A helical surface that mixes charged side chains with small hydrophobic ones poses a chemical problem: a binder must cover the greasy patches without stranding charges away from water. Here the target is a hemerythrin-like domain-containing protein from Gammaproteobacteria, and the binder is a nanobody. All structures and binding outcomes are computed, and none has been tested experimentally.

The target sequence: MYTLEELQEQNNEISALCNVLAVLLEHPELRTNAFVCELLKRFREKVWMHLVFEDNPIYSELARHPDQAFSAVAEAFHDSAKEIRKRFAHYVKHACDPAAEQDLGEARAIIALIRERLAYESEQVFPLVRAHQQAGWRRD

The starting nanobody: QVQLQESGGGLVQAGGSLRLSCAASGSTVSKAWITWYRQAPGKQREWVATMFKSGVALYASSVEGRFTLSRDNAKNTVYLQMNSLKPEDTAVYYCNLLRGGPAYWGQGTQVTVSS

The predicted pose of the binder on its target:
Amino acid sequence: MYTLEELQEQNNEISALCNVLAVLLEHPELRTNAFVCELLKRFREKVWMHLVFEDNPIYSELARHPDQAFSAVAEAFHDSAKEIRKRFAHYVKHACDPAAEQDLGEARAIIALIRERLAYESEQVFPLVRAHQQAGWRRD
Amino acid sequence: QVQLQESGGGLVQAGGSLRLSCAASGSTVSKAWITWYRQAPGKQREWVATMFKSGVALYASSVEGRFTLSRDNAKNTVYLQMNSLKPEDTAVYYCNLLRGGPAYWGQGTQVTVSS
């Protein structure tokens, strides 16, 4: 299981890749470039590992929150994570196929989706988890 | 003081369509995650779809291809278009709004699909 510090590092790494890919994917001559495609595959792997619920204690801690308003956050993150991984895997597979038509709109949508989730994690979820750990939620 | 009002539910025959509305006040839907859930009697609440701030939408596998999210920022409303409805889609449908801090919920709207 990942620690909170490890999840924050994953968040930082994925955010940095989002920034690089957002620039590179706007250049038509680079969209099928082998290096860009390798970055996309690395990006997919990092997002996949970050969103695996069974290895992410943040969702389990929030899911146990006694206030339903906060446990609903865990539900939304948990329930949507599988679909995020599916949509992203599909995009990367086709984006790296030189015979396939490129879809800049889907590239932008995927990066925007990942950025939004990472921002919500860092701004809202990680502070909630840290506060519970410090207050002795799991130990006094 | 964030309030959500769902509307558009009702009774429809299998194969029919309904459009649900989630109208917000006290918060802006284009700056939030709007999620639809549904709950049938005796069952756990089930995630249906999420509209992200960017306008990207994600759908549960059980509804993908049949349900579509859209957003009207001028009316501060998110819509769930439900096509090819099945009896198993029968439930109370709730929207919630996530912008930071806790989620805000509407009161729900009943959807009943008869065979």
């Amino acid at each position: 299981m990942y620690t909170l510090e490890e999840l924050q590092e994953q968040n930082n790494e994925i955010s940095a890749l989002c920034n690089v890919l957002a620039v590179l994917l706007e250049h038509p001559e680079l969209r099928t470039n082998a290096f860009v495609c390798e970055l996309l595959k690395r990006f997919r792997e990092k997002v996949w590992m970050h969103l695996v619920f069974e290895d992410n204690p943040i969702y389990s801690e929030l899911a146990r929150h006694p206030d339903q308003a906060f446990s609903a956050v865990a539900e939304a993150f948990h329930d949507s994570a599988k679909e995020i991984r599916k949509r992203f895997a599909h995009y990367v597979k086709h984006a790296c196929d030189p015979a396939a038509e490129q879809d800049l709109g889907e590239a932008r949508a995927i990066i925007a989706l990942i950025r939004e989730r990472l921002a919500y994690e860092s701004e809202q979820v990680f502070p909630l988890v840290r506060a519970h750990q410090q207050a002795g939620w799991r130990r006094d | 003081q964030v309030q959500l009002q769902e509307s558009g539910g009702g009774l429809v025959q299998a194969g029919g369509s309904l459009r649900l509305s989630c109208a917000a006040s006290g918060s802006t839907v284009s700056k939030a995650w709007i999620t639809w859930y549904r709950q049938a009697p005796g069952k756990q609440r089930e995630w249906v779809a999420t509209m992200f701030k960017s306008g990207v939408a994600l759908y549960a596998s059980s509804v993908e291809g049949r349900f579509t999210l859209s957003r009207d920022n001028a009316k501060n409303t998110v819509y769930l278009q439900m096509n090819s409805l099945k009896p198993e889609d029968t439930a109370v449908y709730y929207c919630n709004l996530l912008r930071g801090g806790p989620a805000y919920w509407g009161q729900g709207t009943q959807v009943t699909v008869s065979s």

Numbering runs sequentially along each chain, not by an antibody scheme. Substitutions are always in the binder, and each design is built on and compared with the reference, the best design so far.

Is the variant with F52R, L58V, P102T and A103T a poorer binder than the starting reference? Yes, it is predicted to be far poorer. In the reference, the binder's CDR2 residues Phe52 and Leu58 share the target's Leu113, while its CDR3 residues Pro102 and Ala103 meet the target's Ala69. The variant has no reliable pose, so its contacts are unknown, but a new charge and a shorter side chain may weaken the hydrophobic cover over Leu113.

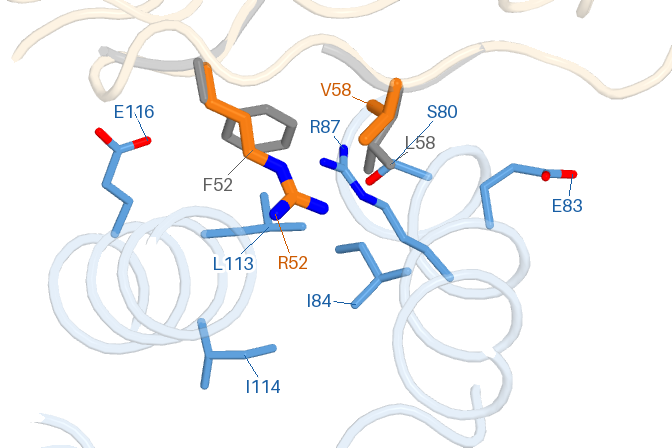
L58V and F52R, with the variant laid onto the earlier pose near target Glu83, Ile84, Leu113 and Glu116; old side chains are gray, new ones orange and target residues blue. Throughout, dashed lines are the polar contacts of just the one model drawn; some don't hold up in repeat predictions, and the text doesn't count them.

Is W33H with G101A an upgrade? No, it is a predicted downgrade. The binder's Trp33, in CDR1, lies against the target's Phe77, Glu116, Arg117 and Tyr120, while Gly101 in CDR3 only grazes the surface. Histidine offers a smaller ring and alanine restricts the loop, but with no dependable pose, neither can be singled out.

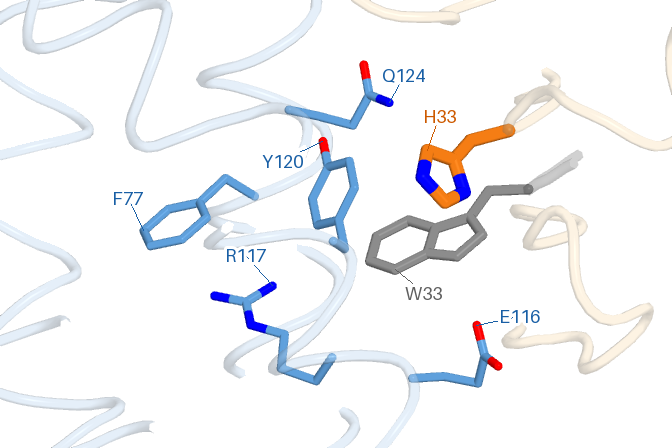
W33H beside target Phe77, Glu116, Arg117 and Tyr120.

Do W33Y and V56L improve binding? No, the prediction is a regression. Tyrosine keeps an aromatic ring at binder position 33, and leucine enlarges the CDR2 valine that touches the target's Leu113. Both changes look conservative, yet the complex no longer models convincingly, and the cause remains open.

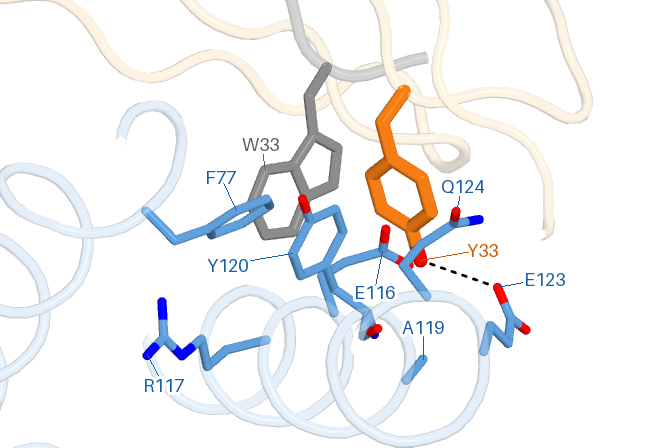
W33Y near target Phe77, Arg117 and Tyr120.

Is the design with W33H, F52Y, V56I and N96V a poorer binder? No, it is predicted to be better, and it becomes the reference. The binder's His33 keeps only the target's Tyr120 from the tryptophan's contacts. Tyr52 leaves Leu113 to lie against the target's Glu116 and Tyr120, a partly polar setting that may suit its hydroxyl. Ile56 shifts to the target's Ala112, and Val96 in CDR3 makes no lasting contact where asparagine brushed Ala72.

The binder's Lys53 and Ser54 lose backbone hydrogen bonds to the target's Glu116, but Lys53 gains a salt bridge with Glu123, and framework Arg45 gains a hydrogen bond to the target's Gln68. Since W33H also appeared in a losing design, its value seems to depend on its company.

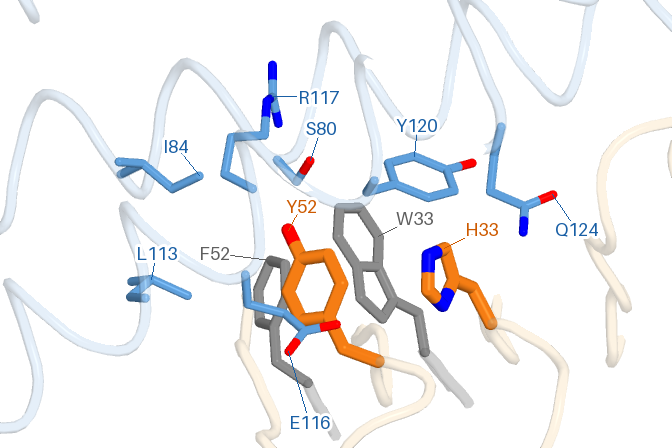
W33H and F52Y near target Leu113, Glu116 and Tyr120.

Is the combination of Y52I, S54V, I56Q and L58E an upgrade? No, it is a large predicted downgrade, with no trustworthy pose. These CDR2 substitutions remove the ring at 52 and the serine that still hydrogen-bonds to the target's Glu116. They also put an acid where the binder's Leu58 covers the target's Ser80, Glu83, Ile84 and Leu113, plausibly repelling Glu83.

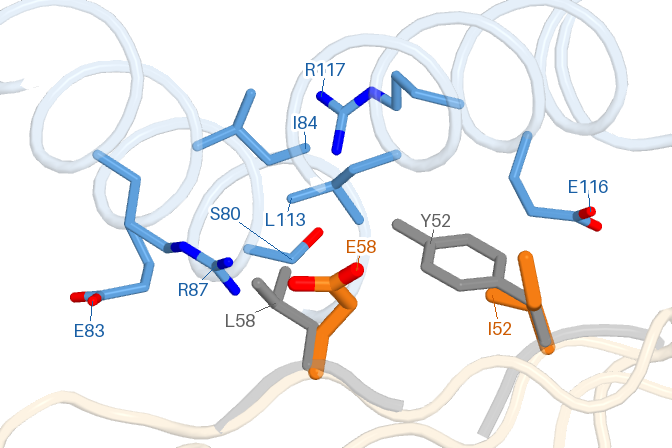
L58E and Y52I, laid onto the earlier pose near target Glu83, Ile84, Leu113 and Glu116.

Do I56P, R99K, G100A and G101P represent an improvement? No, they bring a severe predicted regression. In the reference, the binder's Ile56 touches the target's Ala112, Arg99 and Gly101 make glancing contacts, and the Gly100 backbone hydrogen-bonds to the target's Gln124. No credible pose emerges, perhaps because proline and alanine forbid backbone shapes that glycine allows.

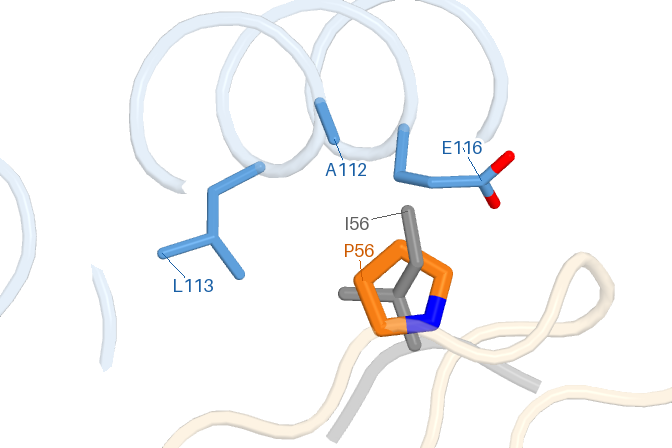
I56P beside target Ala112, Leu113 and Glu116.

Is the Y52N and A103I variant a poorer binder? Yes, far poorer by prediction, and its placement is uncertain. Asparagine probably cannot cover the target's Glu116 and Tyr120 as the tyrosine ring does. Isoleucine also adds bulk where the binder's Ala103 sits against the target's Ala69, backbone hydrogen-bonded to backbone. Either could be responsible.

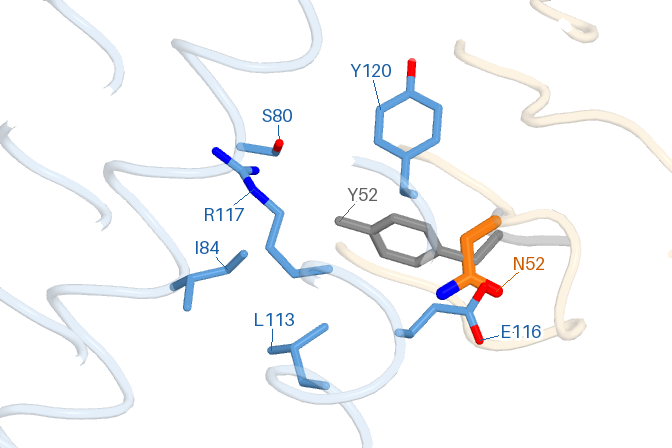
Y52N, laid onto the earlier pose near target Glu116 and Tyr120.

Is the set S54A, L58V, R99V and G100I an upgrade? No, the modeled result is a steep downgrade, without a settled pose. Alanine lacks the hydroxyl that the binder's Ser54 can offer the target's Glu116, and valine has less reach than Leu58 toward the target's Ile84 and Leu113. Branched residues at 99 and 100 may also distort CDR3 beside the target's Gln124.

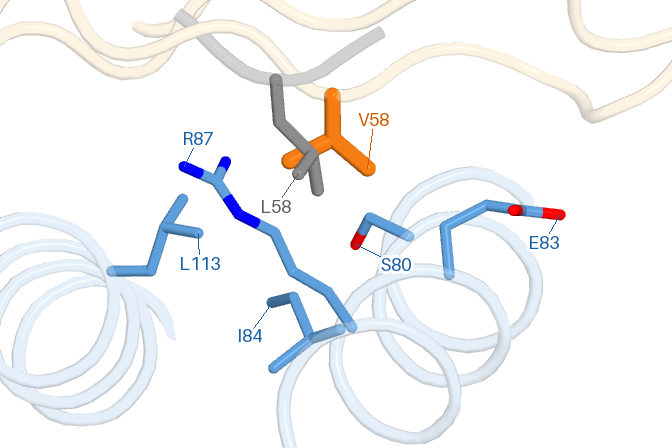
L58V facing target Ser80, Glu83, Ile84 and Leu113.

Does the design with Y52R, Y59H, G100Q and G101Y improve binding? No, it is predicted to regress sharply. Arginine might seem a natural partner for the target's Glu116, but it replaces a ring that also touches Tyr120. The binder's Tyr59 only skims the target's Glu83, while both CDR3 glycines give way to large residues. With no reliable pose, these effects cannot be separated.

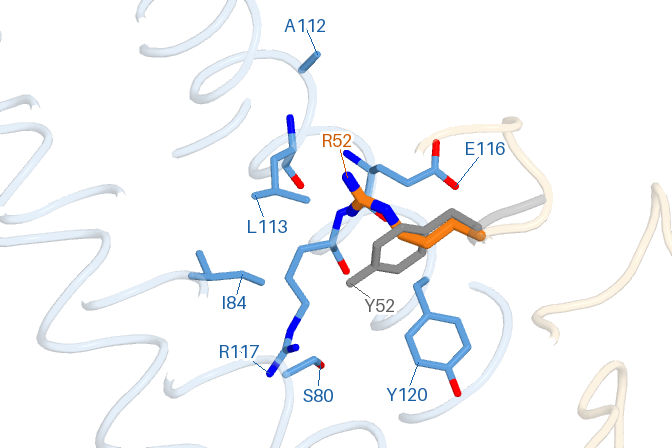
Y52R, laid onto the earlier pose near target Leu113, Glu116 and Tyr120.

Is the variant with H33Q, K53H, L58W and P102F a poorer binder? Yes, it is expected to be much poorer, and it cannot be placed with confidence. It gives up the ring against the target's Tyr120 and the lysine paired with Glu123. Large aromatics may also crowd the sites where the binder's Leu58 meets the target's Ile84 and its Pro102 meets Ala69 and Phe70.

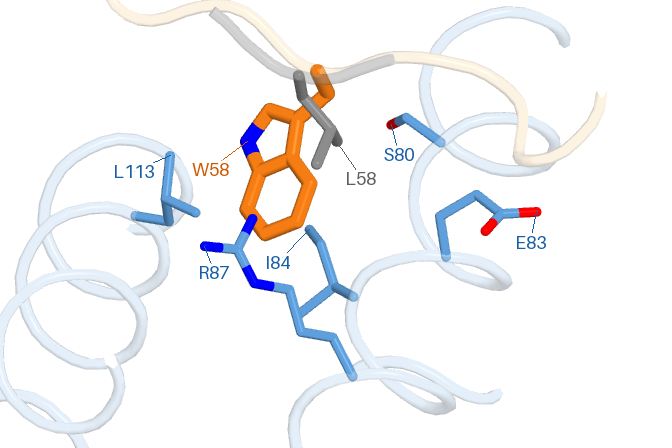
L58W facing target Glu83, Ile84 and Leu113.

Is A57P with L98A an upgrade? Yes, it is a predicted upgrade and becomes the reference. Binder position 57 in CDR2 makes no lasting contact before or after. In CDR3, Leu98 rested on the target's Val73 and Tyr120, whereas Ala98 touches Gln124. The binder's Pro102 now reaches the target's Leu128, its Trp105 hydrogen-bonds to the target's Gln68 backbone, and its Glu64 no longer sits near the like-charged target Glu83. A smaller side chain may let CDR3 settle differently, though proline could also help by stiffening CDR2.

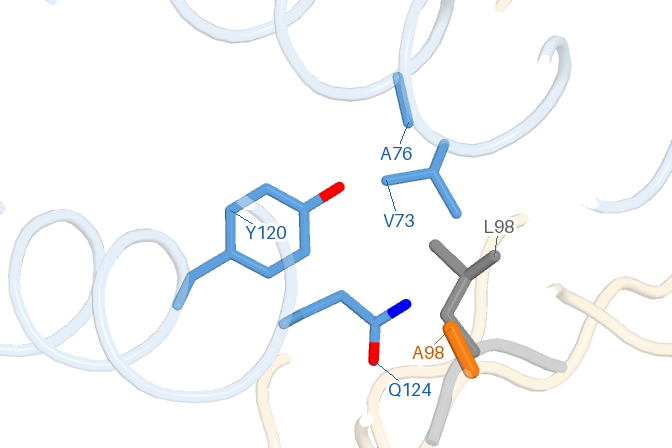
L98A among target Val73, Tyr120 and Gln124.

Do I56V and A103V represent an improvement? Yes, a predicted improvement, and both are carried forward. Back to valine, binder position 56 keeps its contact with the target's Glu116 and leaves Ala112. Val103 still touches the target's Ala69, though without the backbone hydrogen bond. The binder's Arg45 gains contact with the target's Ala72, while its Tyr37 loses Glu75 and a hydrogen bond to Ala76, and its Pro102 leaves Ala69. With so many losses, the contacts do not readily explain the gain.

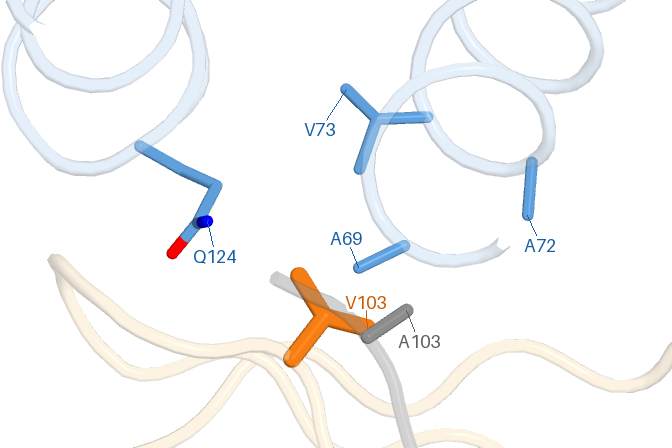
A103V near target Ala69, Ala72 and Val73.

Is the design with H33L, Y52F, K53R and L58Y a poorer binder? Yes, the prediction is far poorer, with no convincing pose. The binder residues facing the target's Tyr120 lose polar groups, arginine reshapes the partner of the target's Glu123, and tyrosine must fit where leucine covers Ile84 and Leu113. Phe52 was compatible with the starting pose, so it is unlikely to be the whole explanation.

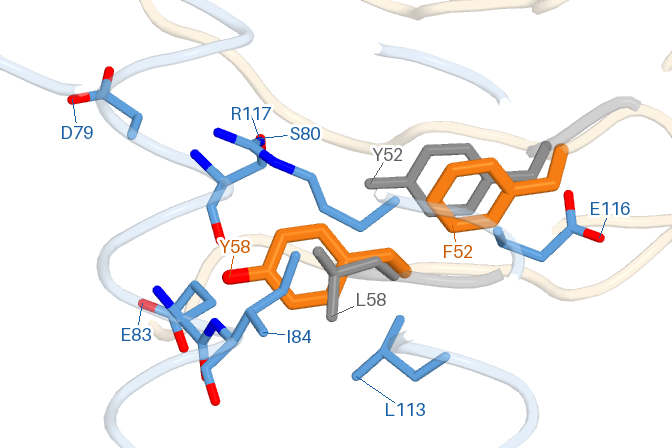
L58Y and Y52F, laid onto the earlier pose near target Glu83, Ile84, Leu113 and Glu116.

Is P102G with V103A an upgrade? No, it is a large predicted downgrade. Binder position 102 has no persistent contact as either residue, and 103 still touches the target's Ala69. Yet the backbone hydrogen bonds from the binder's Ser61 to the target's Glu83 and from its Gly100 to Gln124 disappear. Since Ala103 served in earlier references, a reasonable inference is that proline helps hold the loop in shape.

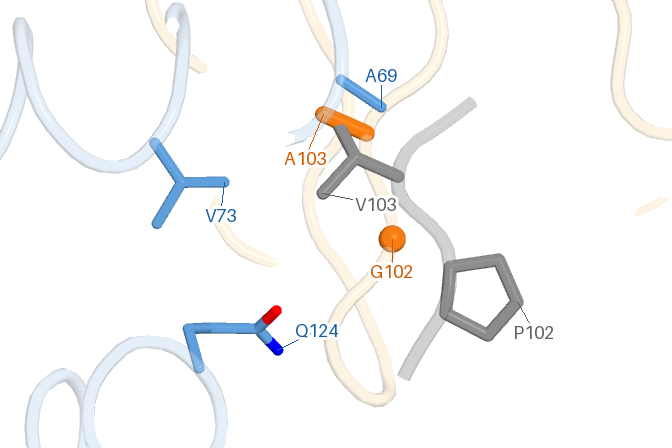
V103A and P102G near target Ala69, Val73 and Gln124.

Do T35L, S54E, L58H and G100Q improve binding? No, they give a major predicted regression, and the binder adopts a different pose. Its position 35 in CDR1 goes from brushing the target's Ala76 to touching Ala131. Glu54 hydrogen-bonds to the target's Gln124 instead of Glu116, which would likely repel it. His58 merely grazes the target's Ala69, far from the leucine's patch, and Gln100 bonds to Ser122 instead of Gln124. These new contacts apparently do not repay those lost.

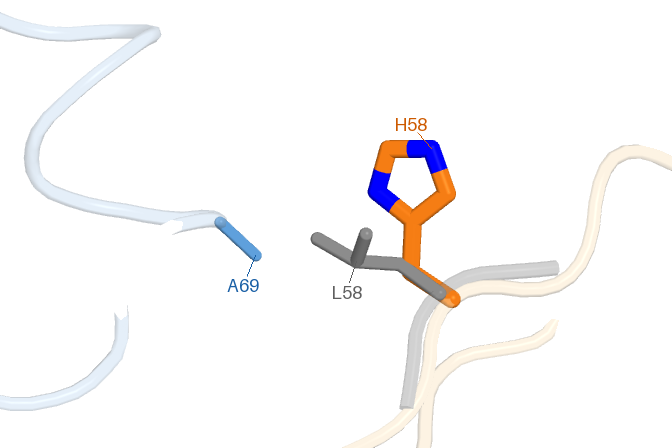
L58H near target Ala69, with the old binder laid onto the new pose.

The best design overall carries W33H, F52Y, A57P, N96V, L98A and A103V. It is predicted to bind far better than the start, with a confidently modeled interface.

Its sequence: QVQLQESGGGLVQAGGSLRLSCAASGSTVSKAHITWYRQAPGKQREWVATMYKSGVPLYASSVEGRFTLSRDNAKNTVYLQMNSLKPEDTAVYYCVLARGGPVYWGQGTQVTVSS

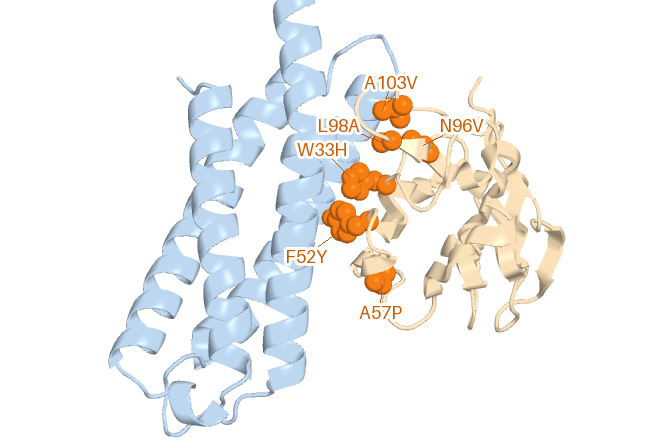
The final complex, with the target pale blue, the binder pale orange and side chains that differ from the start as orange spheres.

For this target, the predictions favor rings with polar groups, the binder's His33 and Tyr52, against the target's Tyr120. They favor Lys53 opposite the target's Glu123, a small hydrogen-bonding Ser54 at Glu116, and a medium aliphatic Leu58 over Ile84 and Leu113. In CDR3, they favor a small Ala98, glycines at 100 and 101 whose backbones bond to the target's Gln124, a rigid Pro102, and a compact Val103 against Ala69. The unchanged framework residues Tyr37, Arg45, Trp47, Ser61 and Trp105 hold the target from Gln68 to Lys86, including a salt bridge from Arg45 to Glu75.

The predictions argue against replacing Leu58, losing the ring at 52, placing acids beside the target's Glu83 or Glu116, and filling in the CDR3 glycines. Because every design changes several residues together, these preferences are inferences from combinations.